Antibody variants against dihydrodipicolinate reductase

The target is dihydrodipicolinate reductase from Nitratireductor sp., possibly a single domain of it: MWIIRVLTFWLLGTSSLMAAALSEPEMRTVLSGNSIISPDFGCVYYDPSGKSVSVIRSGEKFDGRWIIKDGLYYSNGQCGLTGCTLDGEWPSFTFNRTDGGYTQPVIVIKGNYCEKDGIVS

The starting binder is an antibody Fv: VH: EVKLEESGGGLVQPGGSMKLSCVASRFGFRYNSLNWVRQSPEKGLEWVAQIQSKAKGNATHYAESVKGRFTISRDDSKSSVYLQMNNLRAEDTGIYYCTGLPLENWGQGTLVTVSA VL: DIVMTQAAPSVPVTPGESVSISCRSSKSLVNKHGITFLYWFLQRPGQSPQLLIYRVSDRYSGVPDRFSGSGSGTAFTLRISRVEAEDVGVYYCMQLLGSVLTFGAGTKLELK

Predicted structure:
Amino acid sequence: MWIIRVLTFWLLGTSSLMAAALSEPEMRTVLSGNSIISPDFGCVYYDPSGKSVSVIRSGEKFDGRWIIKDGLYYSNGQCGLTGCTLDGEWPSFTFNRTDGGYTQPVIVIKGNYCEKDGIVS
Amino acid sequence: EVKLEESGGGLVQPGGSMKLSCVASRFGFRYNSLNWVRQSPEKGLEWVAQIQSKAKGNATHYAESVKGRFTISRDDSKSSVYLQMNNLRAEDTGIYYCTGLPLENWGQGTLVTVSA
Amino acid sequence: DIVMTQAAPSVPVTPGESVSISCRSSKSLVNKHGITFLYWFLQRPGQSPQLLIYRVSDRYSGVPDRFSGSGSGTAFTLRISRVEAEDVGVYYCMQLLGSVLTFGAGTKLELK
């Protein structure tokens, strides 16, 4: 009885918890002043001012902006129109656009990781 | 910037088969779902099929009118999405577009004509 | 499936006047984040469709401010002020709440 109820809760509860989006304060804590990396686009640094710097694999840099509004992340790109949730736990997260059409796994690294030599590629 | 190019349309008899292709550039293809939408004079715009990204298991969804006859697929290495259409019917006639969500980028489409 | 209804198949208008195009959904288009997944498209003669309005009222890049959207829940309106000749075409509403996308039948805007 006890073990069966624990397993049922574990299967359903962990699925729900793993799917939960970060709150606006949690998202700010994860992103502000930190960097993300992904195999496909390199690195993005999130300046606390709302500026961002993207560094692609070639080493080329692009300036951008980011905001969190009404519990959603917005930026120059895939999350520009509809906004995205950020789901997961440190250091591994997923941006999910709220229309269901965009899903991007990322790794978060403290500080401005994108400006270190040889790390972006 | 974003470019979507549909191809593979043409004339086909009822009961025939055809495969459509779409190549995307500057789209972030690998992390986006892809959709086929068709247009006919009788029904206007009609969504046909969707394939989700690999991160979502390449899950597929179909309009009821095409289930069992059409198969959507993707090849991320070629930034391409495909629509295999089998057992074609006259009502499948139309211009076929590929696009991502929220349908902000449209190619010129490819014409499919199903006629005896 | 969510049914999208555009009751008017066409709307005649005199250049310079304003027009409203209506769309209704068979159920609420609001998701768990409070986002309403209602979109408007224009297809001009001989062209592919183009996005005009997303999330009920937000204009897509490059869309003139004479286009505005409003509504909530299940009832929506696209308003075009000071209609111009280039606004001729078919206007579609679309919902994106579910995994199955659906369009309205379209409303053709015709100049008199």

The site combines target loop residues, including D40, Q78, L81, T82 and T98 to G101, with strand residues R97 and Y102 to P105. Binder residues are marked VH or VL, unmarked residues are the target's, and numbering is sequential along each chain. All structures and binding outcomes here are computed, not measured. Each variant is built on and compared with the reference, the best design so far.

VH R30 lies against D40 and forms a salt bridge with it. Is the prediction a gain, a loss or no change from VH R30K?

Result: Essentially no change. Lysine keeps the packing and the salt bridge, so either positive side chain seems to serve here.

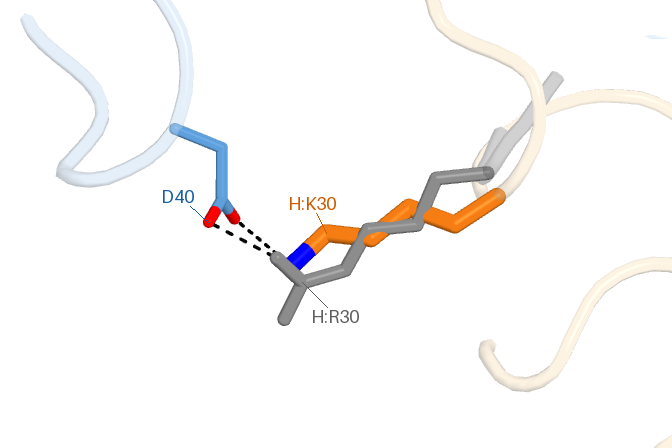
VH R30K beside D40, with the old side chain gray, the new one orange and the target blue. The close-ups each come from a single predicted structure, whose polar contacts are dashed; the text counts only contacts that most of the models share.

VH Q52 hydrogen-bonds to the G100 backbone, and framework residue VL Y54 rests on L81. Does VH Q52Y/VL Y54T help or harm predicted binding?

Result: It harms it greatly, and no reliable placement emerges. Tyrosine may crowd the G100 loop, or threonine may be too short to cover L81.

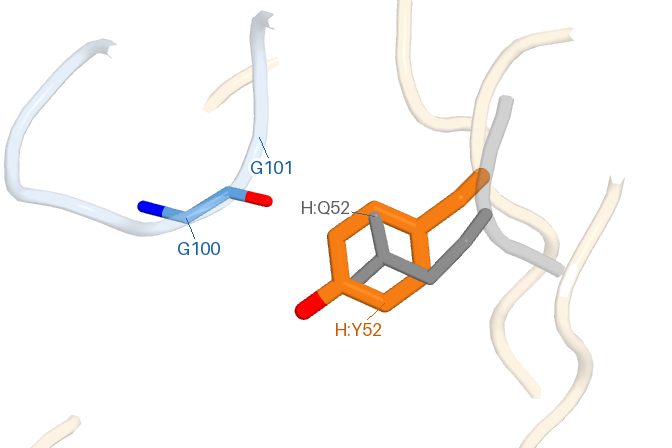
VH Q52Y near G100 and G101, laid onto the earlier design's pose.

VH G28 grazes Q78, while VH R30 pairs with D40. Is VH G28T/R30K predicted to improve on the reference?

Result: No, they are roughly equal. Threonine also only grazes Q78, and the salt bridge survives. VH A55 picks up P105, while VH Y31 loses its packing on T103 and VL F37 on T82.

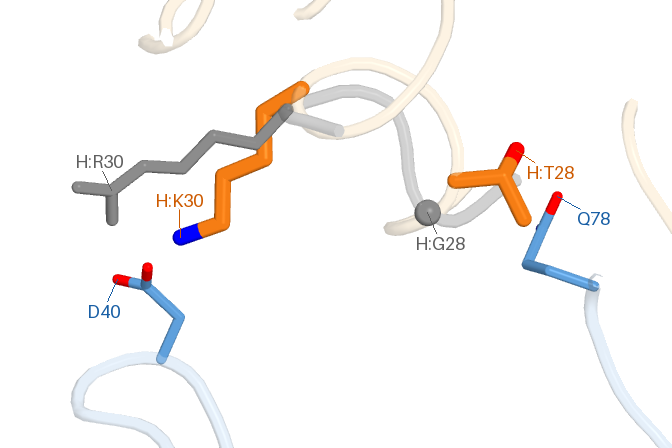
VH G28T/R30K with Q78 and D40.

VH S33 sits against G101, and their backbones share a hydrogen bond. Does VH S33N push predicted affinity up or down?

Result: Up, and this becomes the reference. Asparagine keeps those contacts and hydrogen-bonds to the G100 backbone, which VH Q52 stops doing. VH A55 also meets P105, and VL R55 meets T82. Glycines leave their backbone exposed, which probably suits a short amide side chain.

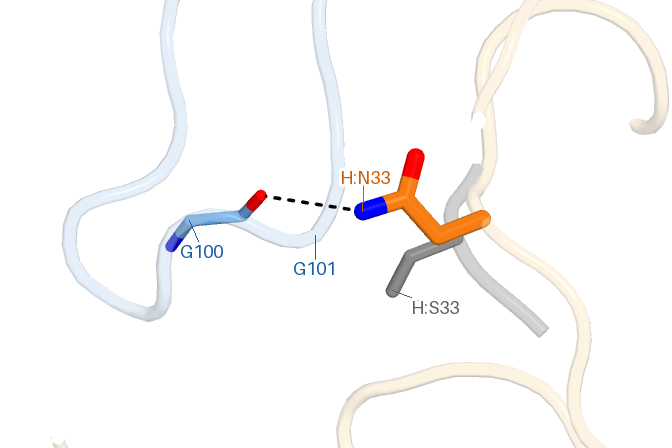
VH S33N beside G100 and G101.

VH R30 pairs with D40 but lies near the like charge of R57, and VL R55 touches T82. Should we expect a gain, a loss or no change from VH R30Y/VL R55Y?

Result: A large loss, with no dependable model of the complex. Tyrosine cannot form the D40 salt bridge, a plausible cost, though the VL mutation may contribute.

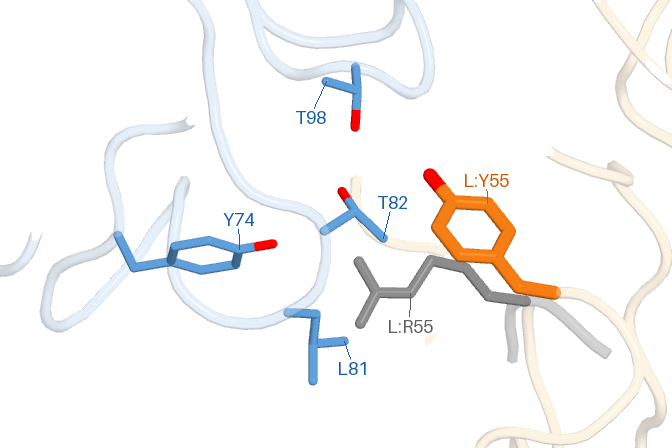
VL R55Y near Y74, L81, T82 and T98, laid onto the earlier design's pose.

VH Y31 covers D40 and Y102 to P105, with a backbone hydrogen bond to T103. VH L101 touches D99 and G101, and its backbone bonds to R97. Does VH Y31G/L101T help or harm binding in the model?

Result: It helps, and both mutations are carried forward. The backbone bonds persist, and threonine still touches G101 but not D99. The tyrosine's packing disappears, as do VH N32's contacts with R97 and Y102 and VH P102's packing on L81, which VH E104 now meets. These contacts do not explain the gain, and neither mutation can take sole credit.

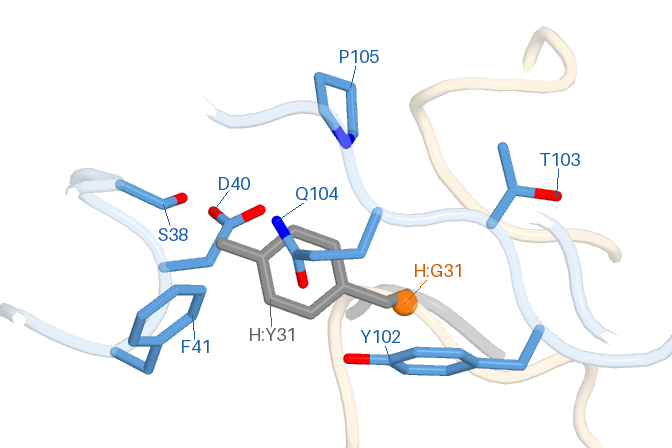
VH Y31G with S38, D40, F41 and Y102 to P105.

VH K56 leans on T103, and VH P102 brushes L81, R97 and D99. Is VH K56S/P102D a predicted improvement?

Result: No, it is a long step backward, and the binding position becomes uncertain. Serine may fall short of T103, while aspartate removes proline's rigidity and may be repelled by D99.

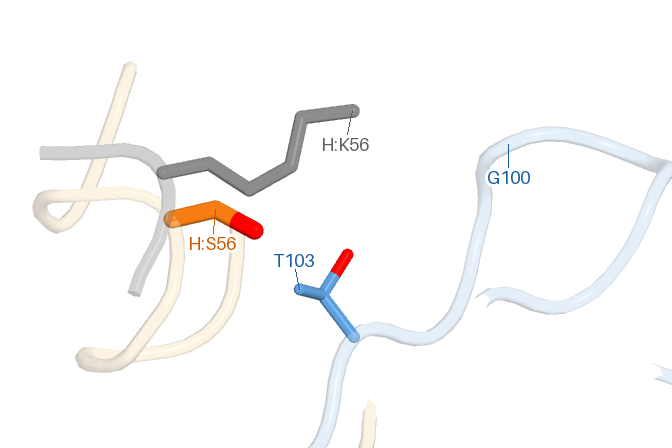
VH K56S near G100 and T103, laid onto the earlier design's pose.

VH R30 pairs with D40, and VH N32 hydrogen-bonds to Q78. Does VH R30K/N32L move computed affinity up or down?

Result: Sharply down. The salt bridge remains, leucine trades the hydrogen bond for packing on Q78 and Y102, and VH F27 gains I56. The lost bond may matter, but the contacts do not account for so large a drop.

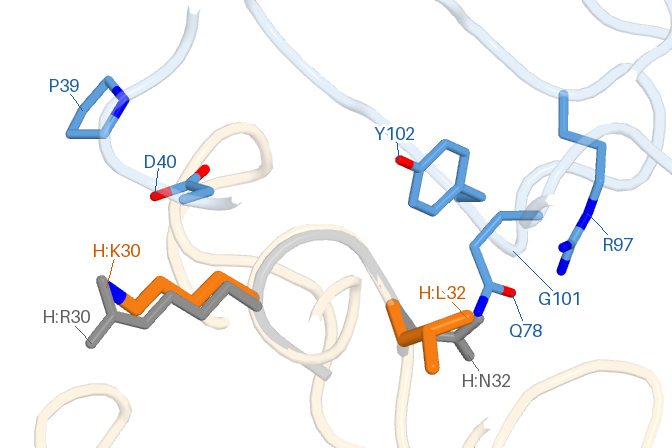
VH R30K/N32L with P39, D40, Q78, R97, G101 and Y102.

VL R55 lightly touches Y74 and L81 to G83, and VL L96 lies against D99. Does VL R55P/L96Y give a predicted gain, loss or no change?

Result: A large loss, without a trustworthy pose. Proline could distort CDR-L2, and tyrosine could be too bulky beside D99.

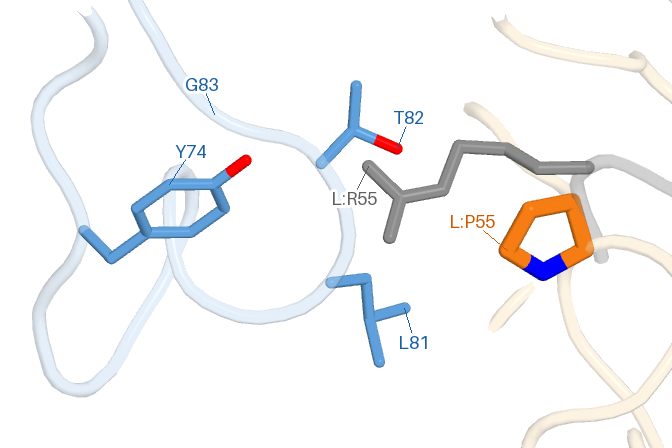
VL R55P near Y74, L81, T82 and G83.

Start again from VL R55, at the edge of the L81 loop, and VL L96, against D99. Is VL R55G/L96F expected to help or harm?

Result: It harms. Glycine makes no stable target contact, while phenylalanine still lies against D99. Either the lost arginine contacts or a poorer fit of the ring could be responsible.

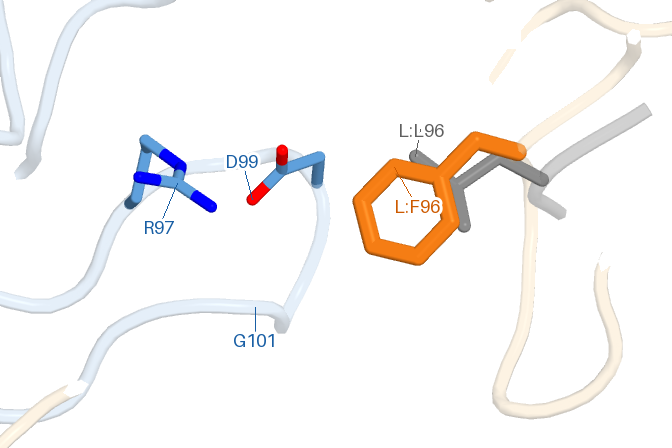
VL L96F with R97, D99 and G101.

VH N32 hydrogen-bonds to Q78. Is VH N32L alone predicted to beat the reference?

Result: No, it is a step backward. Leucine packs against Q78 and Y102, and VH E104 loses L81. In these surroundings, the new packing apparently fails to repay what is lost.

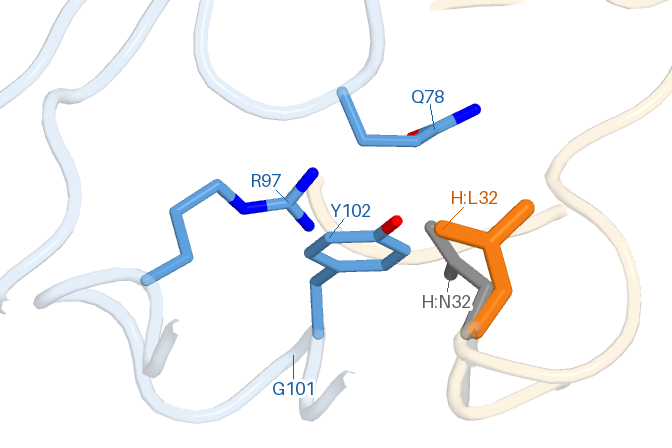
VH N32L with Q78, R97, G101 and Y102.

VL Y54 rests on L81, and VL L96 on D99. Does VL Y54D/L96K send predicted affinity up or down?

Result: Far down, and the complex cannot be modelled reliably. Aspartate is a poor partner for hydrophobic L81, and any attraction between lysine and D99 does not rescue the pair.

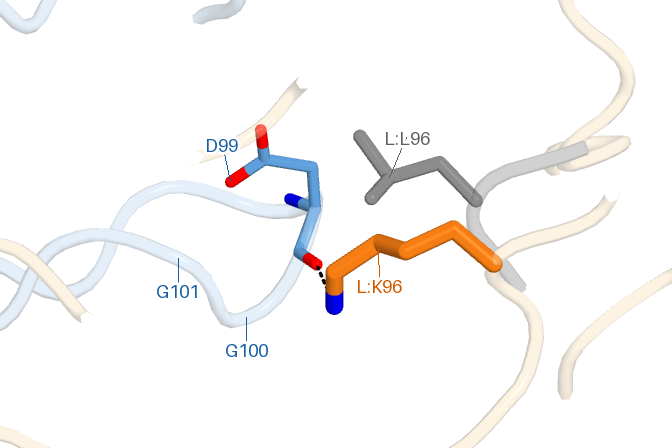
VL L96K near D99, G100 and G101.

VH N32 bonds to Q78, and VL F37 lies across T98 and D99. Is the prediction for VH N32L/VL F37L a gain, a loss or no change?

Result: A large gain, making this the reference. VH L32 packs against Q78 and Y102, while VL L37 keeps D99 and gives up T98. Since VH N32L alone is a loss, VL F37L makes the difference when VH L32 is present, though it is untested by itself. The smaller side chain may let the target settle better against VH, but the contacts do not establish this.

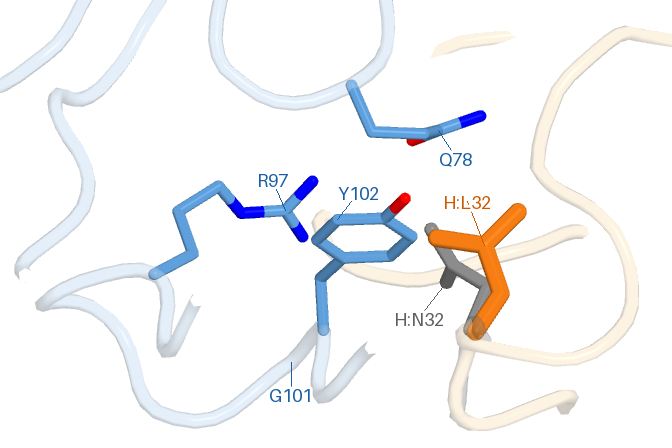
VH N32L, one mutation of the pair, with Q78, R97, G101 and Y102.

VH P102 only brushes R97 and D99. Does VH P102V help or harm modelled binding?

Result: It harms. Valine makes the same slight contacts, but neighbouring VH T101 loses its backbone hydrogen bond to R97. Proline probably holds CDR-H3 in the shape that bond requires.

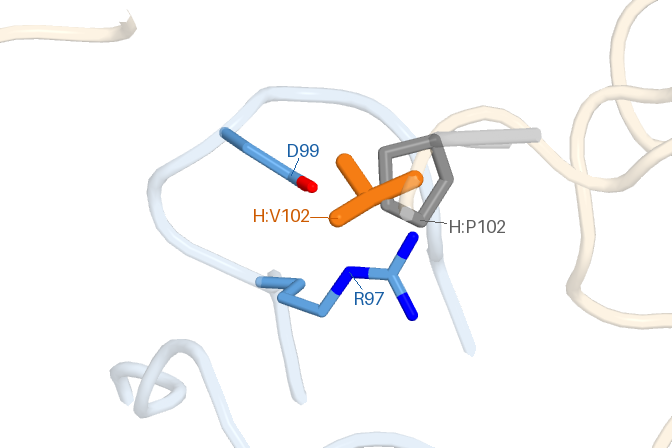
VH P102V near R97 and D99.

VL L37 touches D99, and VL Y54 touches L81. Is VL L37Y/Y54R predicted to be an improvement?

Result: No, it is far worse, with no convincing docked arrangement. Restoring a ring beside D99 may crowd that loop, and arginine may cover L81 less well than tyrosine does.

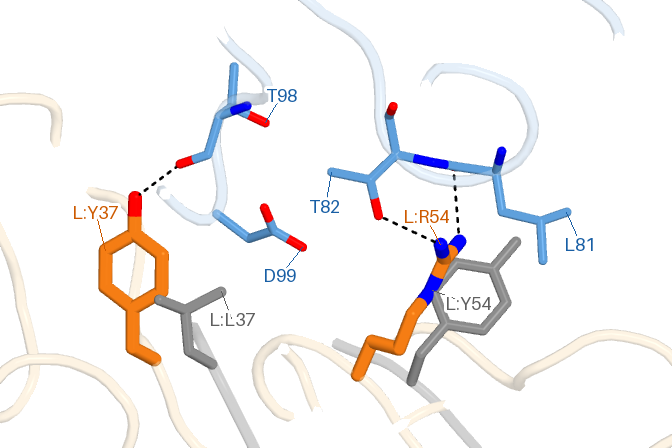
VL L37Y/Y54R with L81, T82, T98 and D99.

VH F27 grazes Q78, and VL I35 sits against T98. Does VH F27M/VL I35M push expected affinity up or down?

Result: Neither, it seems, so the reference stays. VH M27 reaches F41, VL M35 touches T82 as well as T98, and VL R55 hydrogen-bonds to T82 and the L81 backbone. Extra contacts need not improve a prediction, perhaps because flexible side chains are costly to hold still.

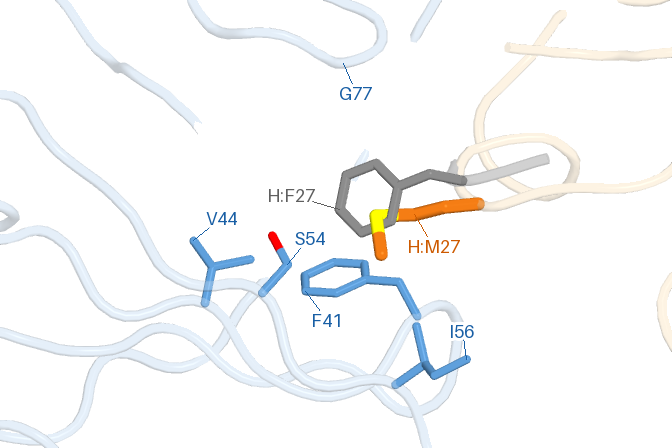
VH F27M with F41, V44, S54, I56 and G77.

The best design carries VH Y31G/N32L/S33N/L101T and VL F37L. It has a confidently modelled interface and is predicted to bind far better than the start: VH: EVKLEESGGGLVQPGGSMKLSCVASRFGFRGLNLNWVRQSPEKGLEWVAQIQSKAKGNATHYAESVKGRFTISRDDSKSSVYLQMNNLRAEDTGIYYCTGTPLENWGQGTLVTVSA VL: DIVMTQAAPSVPVTPGESVSISCRSSKSLVNKHGITLLYWFLQRPGQSPQLLIYRVSDRYSGVPDRFSGSGSGTAFTLRISRVEAEDVGVYYCMQLLGSVLTFGAGTKLELK

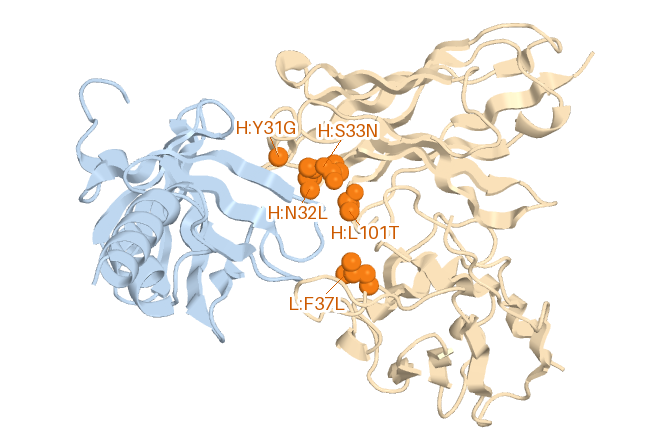
The final complex, target pale blue and binder pale orange, with side chains that differ from the start as orange spheres.

The predictions favor a binder that hydrogen-bonds along the target's R97 to T103 stretch. VH G31 pairs with the T103 backbone, VH N33 with the backbones of G100 and G101, and the VH T101 backbone with R97, apparently supported by proline at VH 102. D40 is met by a positive side chain at VH 30, arginine in the best design. Leucine at VH 32, against Q78 and Y102, is favored only alongside leucine at VL 37.

Around this core, the favored design keeps VL Y54 and VL Y60 on L81, VL L37 and VL L96 on D99, VL H33 and VL I35 on T98, and VH A55 and VH K56 on T103. The predictions argue against replacing VH P102. With less certainty, because these mutations come in pairs, they also discourage replacing VL Y54 or VL R55, removing the charge at VH 30, and putting aromatic rings or lysine against D99.